# Reading the interface between a minibinder and a Streptomyces oxidoreductase

The target is an SDR family NAD(P)-dependent oxidoreductase from Streptomyces, or possibly one domain of it. Its site is an exposed strand edge flanked by largely nonpolar helical surfaces.

Target sequence: MATPSESTVENLQPQIEYNFYGAVTAARAVLPAMREAGAGALLFTTGGGSINPVPMLGNVNAAAGALRNWVLNLHNELAGSGVYAAHVAISTWIGDDGPEGIPAATPDQIAPLYWDLHERRDQPEAVFTG

Starting minibinder, 80 residues: MLYIFFFRSPDDFYNFVLVLPPDSSFSSEEEKEKFLEVVKQALLIRQRKGEKAKELIEKLKKEEKGKEIEVEGVFLLVFD

Predicted starting complex, target first:
């Protein structure tokens, strides 16, 4: 991780790949068939830094913010098509083995949020804070 | 049917996209439980790195009978 002023192209690259390019690649593999069928859904995940900046995580959060913005635009592009795209921000450590003082939640607490999004298919974004 | 695309950073962290194809249906309690379990495991994988993440991926494939398919540099687990 790096602050914004400590970020380099080299230390940004893996964050862009982790938080953005892989998701775009997955979307491109499935969207044409979904649009033709007029049905389907994609749920994309980032950490909470995609929304709320944390200076120590400047390069991680920049990449996550890119994915978030892209997904929100995709949701709007797909409006009326029958295809649903949404972004999920997880602002907690996942599991019971996280650092002291860091908000944490279990997969049992988080997974229902994905089910709710699937069921409703109307919100472009959900944020899990615990 | 449910898909999860996993993609790995050069630092061996994984993220995922959950995909519900056009013909997916989750009308039974068993199908809902499968959805939730697959998502729970994907969340655990995302929090881990390196060999631990790979171990969890193999566990998910075995326990939920996920079938792995390579697609353009990312990999896909398909769950019936």
């Amino acid at each position: 991780m790096a602050t914004p002023s400590e970020s380099t192209v080299e230390n940004l690259q893996p964050q862009i790949e982790y938080n953005f390019y892989g998701a775009v690649t997955a979307a491109r593999a499935v969207l044409p068939a979904m649009r033709e069928a007029g049905a389907g859904a994609l749920l994309f995940t980032t950490g909470g830094g995609s929304i709320n900046p944390v200076p120590m995580l400047g390069n991680v959060n920049a990449a996550a913010g890119a994915l978030r913005n892209w997904v929100l635009n995709l949701h709007n592009e797909l409006a009326g098509s029958g295809v649903y795209a949404a972004h999920v921000a997880i602002s907690t450590w996942i599991g019971d083995d996280g650092p002291e003082g860091i908000p944490a939640a279990t997969p049992d607490q988080i997974a229902p949020l994905y089910w709710d999004l699937h069921e409703r298919r109307d919100q472009p974004e959900a944020v899990f804070t615990g | 049917m449910l898909y999860i695309f996993f993609f790995r950073s050069p630092d061996d962290f994984y993220n995922f996209v959950l995909v519900l194809p056009p013909d997916s249906s989750f009308s039974s309690e068993e199908e809902k439980e499968k959805f939730l379990e697959v998502v729970k495991q994907a969340l655990l994988i995302r929090q881990r790195k390196g060999e631990k993440a790979k171990e969890l991926i193999e566990k998910l494939k075995k326990e939920e009978k996920g079938k792995e398919i390579e697609v353009e540099g990312v990999f896909l687990l398909v769950f019936d």

The binder's second strand pairs with the backbone of target Ala41 and Leu43. Its first strand faces the target helix spanning Tyr18 to Val30, while its first helix meets target Ile94 and the stretch from Pro107 to His118.

All structures and outcomes here come from comparing computer predictions, and none from measurement. Each candidate adds binder mutations to the current lead, initially the starting design.

## 1. L20D, P22G, F35L and L43F

Binder Leu20 touches target Ala41 and His118, Pro22 covers target Met34, Ala37 and Ala39, Phe35 meets target Tyr114, Trp115 and His118, and Leu43 sits among target Ile94, Ile110, Ala111 and Tyr114. True or false: this candidate would outperform the current lead?

False, it is predicted to underperform. Binder Asp20 hydrogen-bonds to target His118, Leu35 keeps the same partners, and Phe43 reaches target Thr45 and Ile90. Binder Gly22 gives up proline's nonpolar patch, one plausible cost among several changes.

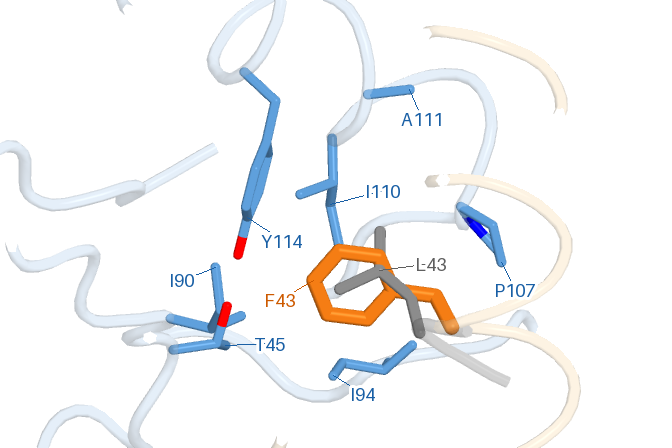
L43F, with the old side chain gray and the new one orange, among target residues in blue, including Ile90, Ile94 and Tyr114. In every panel, a dashed line is a polar contact in that particular model; the text follows the consensus of the predictions, so the two can differ.

## 2. F5R, L18Y and L43M

Binder Phe5 covers target Ala26, Ala29 and Val30, Leu18 pairs with target Leu43, and the binder's own Leu43 lies between target Ile94 and Tyr114. Are these mutations harmful or helpful to the complex?

Very harmful, by prediction. Binder Tyr18 preserves the pairing and Met43 adds target Pro107, but Arg5 retains only target Val30. A charge probably suits that nonpolar surface poorly, though its effect is not isolated.

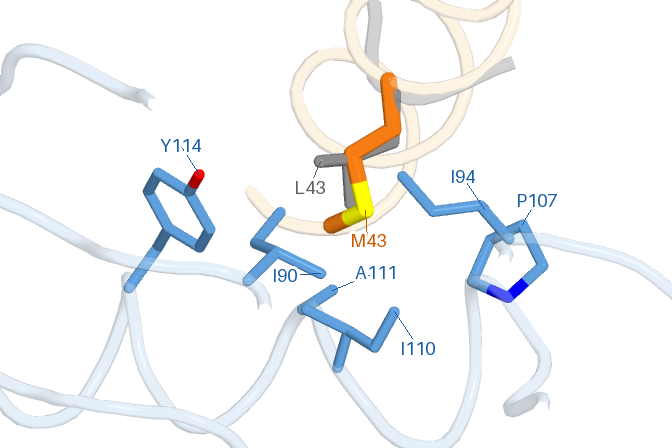
L43M among target Ile94, Pro107, Ile110, Ala111 and Tyr114.

## 3. F7Q, F13Y, L18T and R48D

Binder Phe7 and Phe13 both touch target Tyr18, Leu18 rests against target Leu43, and Arg48 forms a salt bridge with target Asp97. Should this combination be avoided?

Yes, predicted binding drops. All those side-chain contacts disappear, although binder Thr18 keeps its backbone hydrogen bond. The more polar strand residues may cover the target less well.

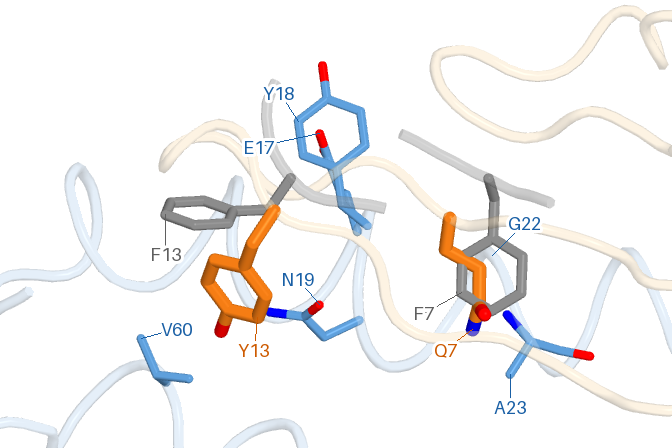
F7Q and F13Y near target Tyr18, Asn19, Gly22 and Ala23.

## 4. V19I, V39A, R48P and E72Q

Binder Val19 touches target Val30, Val39 meets target Ala111 and Tyr114, Arg48 pairs with target Asp97, and Glu72 grazes target Thr25. True or false: this candidate would bind better than the current lead?

False, it is predicted to fall far behind. Binder Ile19 adds target Leu42 and Gln72 stays peripheral, while Ala39 loses target Tyr114 and Pro48 trades the salt bridge for target Trp93. A gap beside the helix or a constrained loop could be responsible.

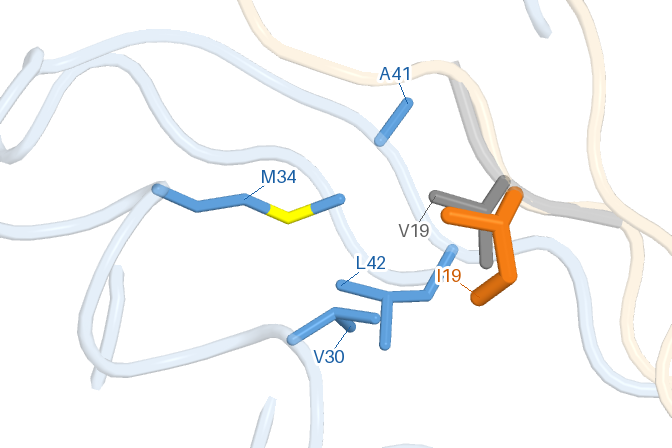
V19I beside target Val30, Met34, Ala41 and Leu42.

## 5. V17F, L18Y and F26E

On the binder's pairing strand, Val17 meets target Ala23, Ala26 and Phe44, and Leu18 meets target Leu43. In a binder loop, Phe26 leans on target Trp115. Do these mutations harm or help?

They harm the modelled complex greatly. Binder Tyr18 keeps its contacts, but Phe17 holds only target Phe44 and Glu26 has no stable partner. The ring may be too large for valine's space, and glutamate is probably poor cover for tryptophan.

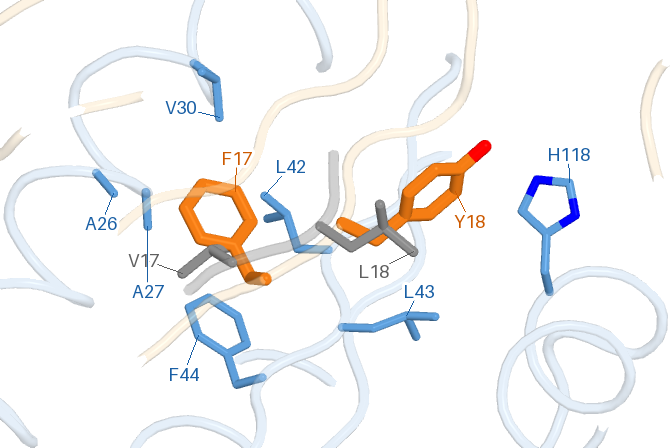
V17F and L18Y near target Ala26, Leu42, Leu43 and Phe44.

## 6. F7Y, P10E, F35R and R48Q

Binder Phe7 lies over target Tyr18, Gly22 and Ala23, Pro10 touches target Pro14 and Glu17, Phe35 meets target Tyr114, Trp115 and His118, and Arg48 bridges to target Asp97. Is this a set to avoid?

Yes, binding is expected to weaken. Binder Tyr7 keeps the same neighbors, but Glu10 only brushes the target and Gln48 lets go. Binder Arg35 retains just target Trp115, suggesting that this aromatic patch prefers a nonpolar partner.

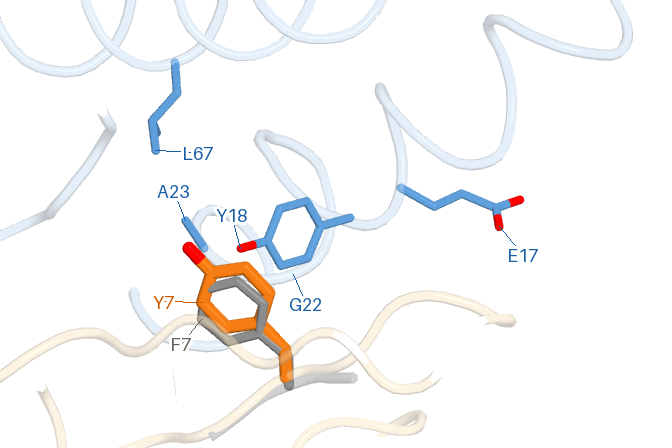
F7Y beside target Tyr18, Gly22 and Ala23.

## 7. F5L, F13Y and L18V

Binder Phe5 spans target Ala26, Ala29 and Val30, Phe13 touches target Tyr18, and Leu18 meets target Leu43. True or false: these mutations would beat the current lead?

False, the two are predicted to tie, so the lead stays. Binder Leu5 reaches only target Ala26, Tyr13 keeps target Tyr18, and Val18 adds target Tyr114. Either smaller nonpolar residues suffice at binder positions 5 and 18, or gains and losses cancel.

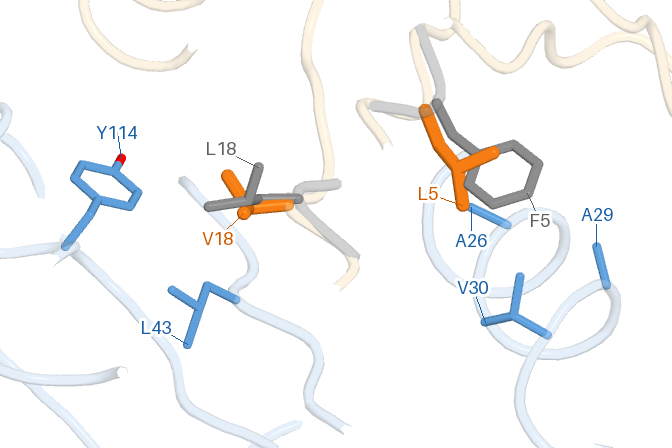
L18V and F5L with target Ala26, Val30, Leu43 and Tyr114.

## 8. S9A, L20S, P22D and R46H

Binder Ser9 touches target Tyr18, Leu20 meets target Ala41 and His118, Pro22 covers the patch around target Met34, and Arg46 lies along target Thr45 and Thr46. Is replacing them harmful or helpful?

Harmful, according to the prediction. Binder Ala9 keeps its partner, Ser20 hydrogen-bonds to target His118, and Asp23 gains a salt bridge with target Arg121. These polar links apparently fail to repay the packing lost at binder positions 20, 22 and 46.

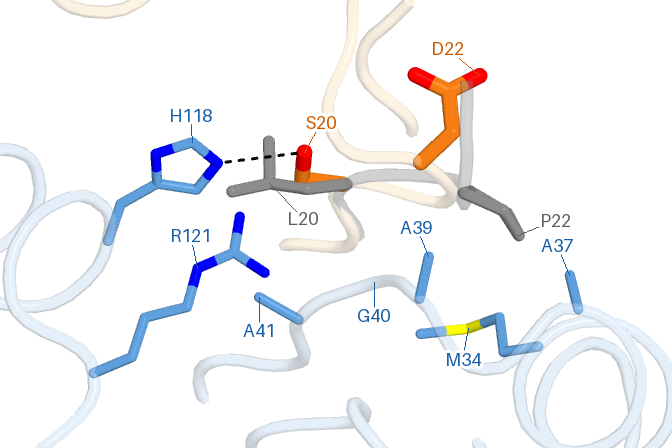
L20S and P22D near target Met34, Ala41, His118 and Arg121.

## 9. F5V, N15W, K32M and Q47I

Binder Phe5 covers target Ala26, Ala29 and Val30, and Lys32 touches target Trp115. Binder Asn15 and Gln47 hydrogen-bond to the backbone of target Thr45 and Ile94, respectively. Should these mutations be avoided?

Yes, computed binding falls. Binder Val5 keeps only target Ala26, and Met32 stays on target Trp115. Binder Trp15 and Ile47 still touch the target but lose both hydrogen bonds, so these positions may need polar side chains.

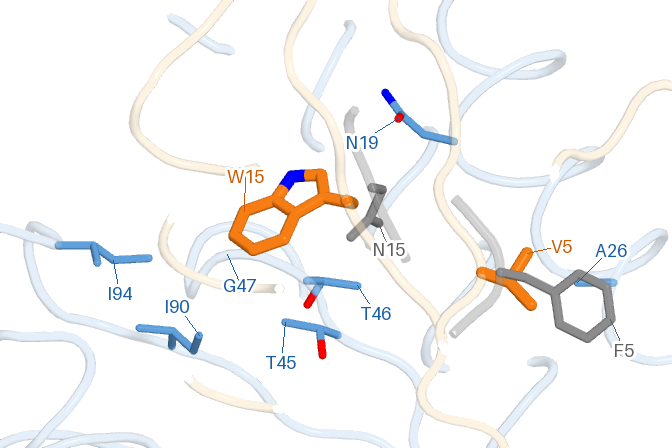
N15W and F5V with target Ala26, Thr45, Thr46 and Gly47.

## 10. R8K, F26L and V74Q

Binder Arg8 has no lasting target contact, Phe26 rests on target Trp115, and Val74, on the fourth strand, touches target Thr25. True or false: this candidate would outperform the current lead?

True, it is predicted to bind better, and it becomes the current lead. Binder Leu26 reaches both target Trp115 and His118, Gln74 hydrogen-bonds to the backbone of target Gly22, and Lys8 stays uninvolved. Either new interaction could explain the gain.

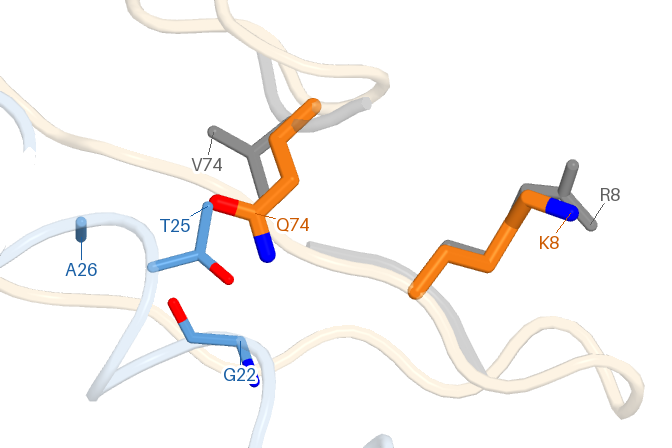
V74Q and R8K, with target Gly22, Thr25 and Ala26.

## 11. Y14S, V19F and L43V

Binder Tyr14 grazes target Tyr18, Val19 touches target Val30, and Leu43 sits among target Ile94, Ile110, Ala111 and Tyr114. Are these changes harmful or helpful?

Harmful in the model. Binder Ser14 hydrogen-bonds to target Asn19 and Phe19 spreads from target Ala26 to Phe44, but Phe5 loses target Ala29 and Val30, perhaps crowded out by the new ring. Binder Val43 also exchanges target Ala111 and Tyr114 for Ile90 and Pro107.

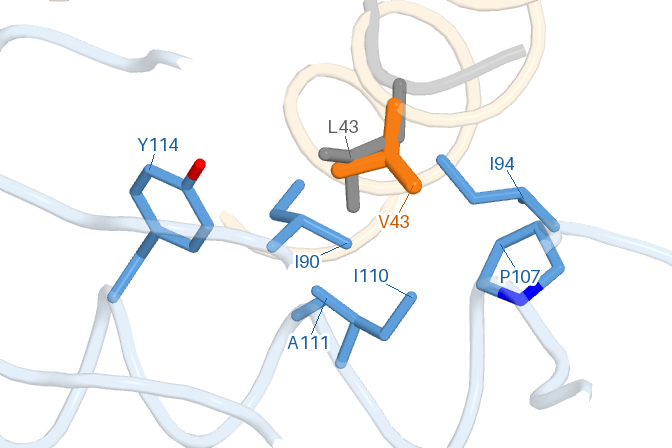
L43V among target Ile90, Ile94, Ile110, Ala111 and Tyr114.

## 12. F7Y, L20F, Q47R and Q74V

Binder Phe7 covers target Tyr18, Gly22 and Ala23, and Leu20 meets target Ala41 and His118. Binder Gln47 and Gln74 bond to the backbone of target Ile94 and Gly22, respectively. Should this candidate be avoided?

Yes, predicted affinity declines. Binder Tyr7 keeps its partners and Phe20 adds target Leu43, but Arg47 and Val74 lose the glutamine hydrogen bonds. Binder Phe35 also loses target His118, possibly displaced by the larger residue at position 20.

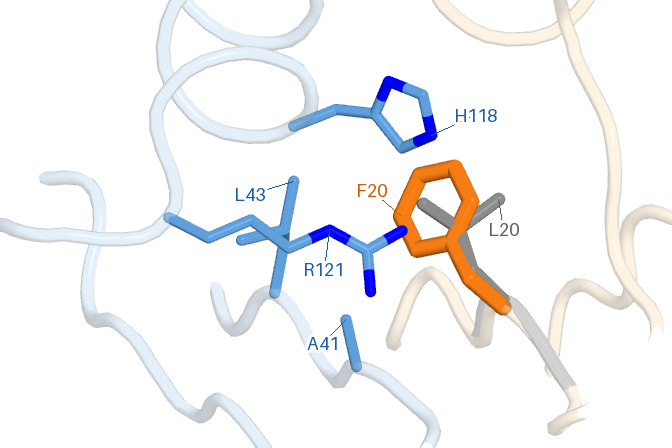
L20F beside target Ala41, Leu43, His118 and Arg121.

## 13. F5L, N15F and L18F

Binder Phe5 lies on the target helix around Ala26, Asn15 touches target Tyr18 and bonds to the backbone of target Thr45, and Leu18 pairs with target Leu43. True or false: this candidate would bind more tightly than the current lead?

False, weaker binding is expected. Binder Leu5 touches only target Ala26 and Phe18 maintains the pairing, while Phe15 loses the hydrogen bond and merely skims the surface. Since F5L appears in an earlier tie, the new aromatic residues are likelier causes.

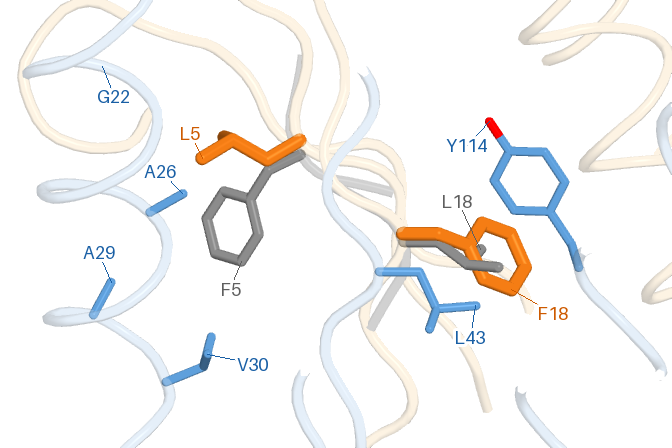
L18F and F5L with target Ala26, Val30, Leu43 and Tyr114.

## 14. P22L, L26S, L36P and Q74I

Binder Pro22 covers the patch around target Met34, Leu26 meets target Trp115 and His118, Leu36 touches target Ala111, and Gln74 bonds to target Gly22. Would these mutations harm or help the complex?

They are predicted to harm it severely. Binder Leu22 and Pro36 make only glancing contact, Ser26 disengages, and Ile74 meets target Thr25 and Ala26 without a hydrogen bond. Proline lacks a backbone amide hydrogen, so it may also distort the binder's first helix.

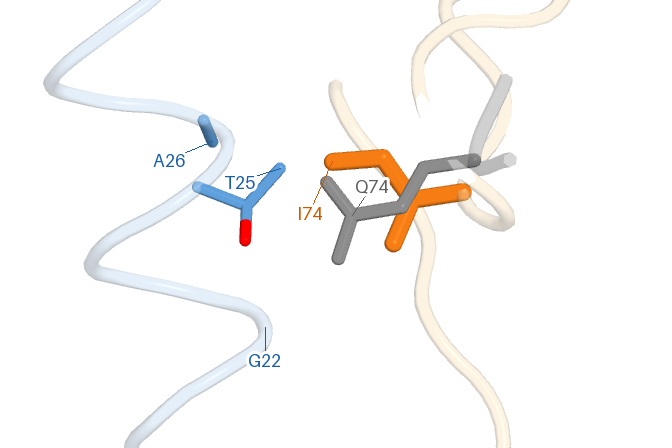
Q74I beside target Gly22, Thr25 and Ala26.

## 15. F7M, F13S, L20I and R48H

Binder Phe7 covers target Tyr18, Gly22 and Ala23, Phe13 now only grazes target Tyr18, Leu20 meets target Ala41 and His118, and Arg48 bridges to target Asp97. Should this combination be avoided?

No, it boosts predicted binding and becomes the current lead. Binder Met7, Ser13 and Ile20 keep their predecessors' contacts, while Asn15 gains a hydrogen bond to target Asn19 and binder Leu43 reaches target Pro107. The salt bridge and binder Gln74's contacts vanish, so neither seems essential. Isoleucine's preference for strands may help, but no single mutation can be credited.

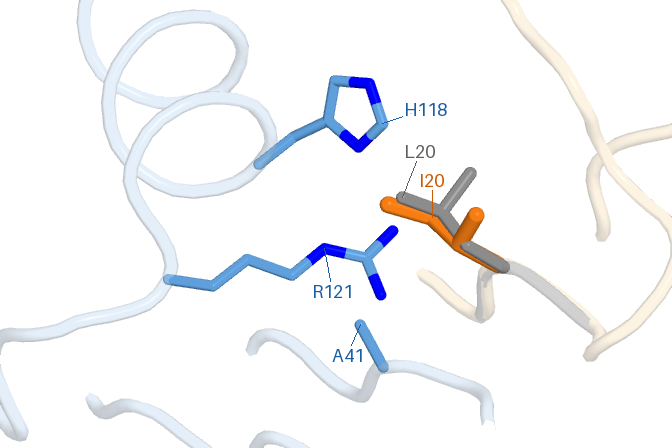
L20I beside target Ala41, His118 and Arg121.

## 16. Y14F, R46F and F75I

Binder Tyr14 brushes target Tyr18, Arg46 lies against target Thr45 and Thr46, and Phe75 has no persistent target contact. True or false: this candidate would surpass the current lead?

False, the prediction is a tie, and the lead is unchanged. Binder Phe14 and Ile75 stay off the target, while Phe46 adds target Gly47, Ile90 and Ile94. Losses elsewhere, including binder Asn15's bond to target Thr45, may offset that packing.

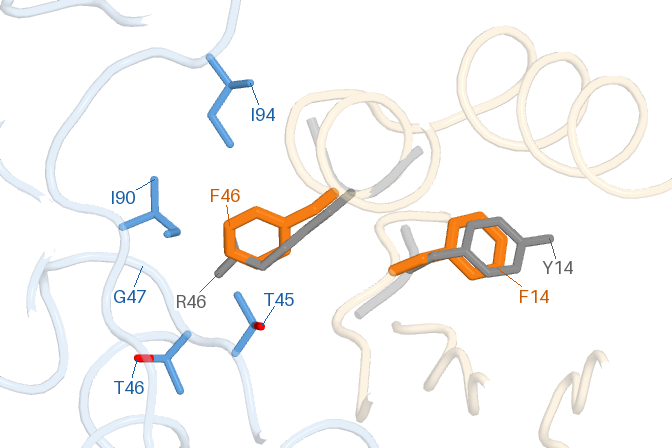
R46F and Y14F with target Thr45, Thr46, Ile90 and Ile94.

## 17. P22V, K32W and E72D

Binder Pro22 touches target Met34, Ala37 and Ala39, Lys32 meets target Trp115, and Glu72 now rests on target Thr25. Are these mutations harmful or helpful?

Harmful, as computed. Binder Val22 and Trp32 keep the same partners, the shorter Asp72 hardly reaches target Thr25, and Val17 loses target Leu42. These modest changes do not clearly explain the result, though proline's rigidity may matter.

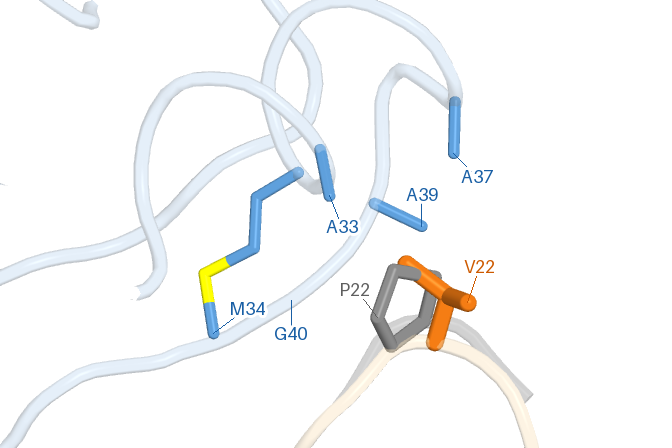
P22V beside target Met34, Ala37 and Ala39.

## 18. E37R, E55K and V78I

Binder Glu37 and Glu55 lie in helices and Val78 in the fourth strand, all without regular target contact. Should these mutations be avoided?

Not necessarily; they are predicted to be neutral, and the lead stays. Binder Lys40 gains contact with target Ala111, but the new residues remain outside the interface, which probably explains the tie.

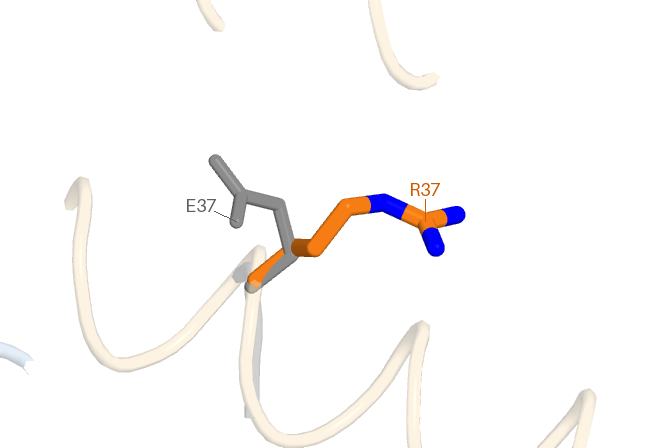
E37R, with no target residue near enough to be drawn.

## What the target wants from a binder

Candidate 15 is the best design overall, with a confidently modelled interface and better predicted binding than the start. It carries R8K, F26L and V74Q from candidate 10, plus F7M, F13S, L20I and R48H.

Final sequence: MLYIFFMKSPDDSYNFVLVIPPDSSLSSEEEKEKFLEVVKQALLIRQHKGEKAKELIEKLKKEEKGKEIEVEGQFLLVFD

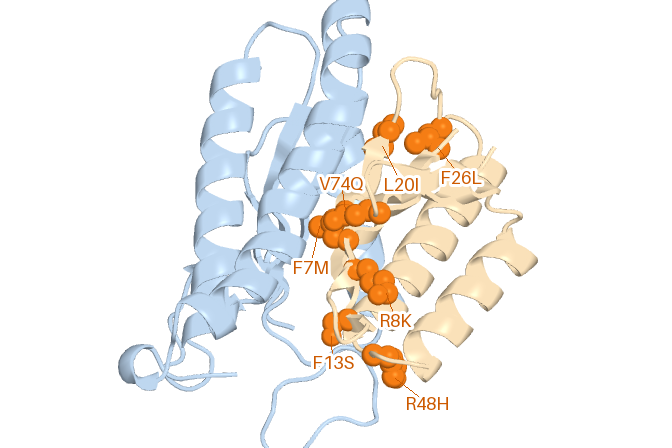
The final complex, with the target pale blue, the binder pale orange and side chains that differ from the start as orange spheres.

Because the mutations come in groups, preferences at single positions are inferences. The predictions favor a binder strand whose positions 18 and 20 pair with target Leu43 and Ala41 and whose side chains are aliphatic: valine at 17 and 19, leucine or valine at 18, and isoleucine or leucine at 20, followed by proline at 22.

On one flank, they favor nonpolar binder residues at 5 and 7. On the other, binder Leu26, Phe35, Leu36, Val39 and Leu43 cover the surface around target Ala111, Tyr114 and Trp115. Binder Asn15 and Gln47 supply hydrogen bonds to the target backbone, and Lys40 keeps a salt bridge with target Asp108, whereas the bridge from binder position 48 appears dispensable.

The predictions disfavor binders with charged or small polar residues at 5, 20, 22, 26 or 35, aromatic rings at 15 or 17 through 20, replacements for Leu43, or proline within the first helix.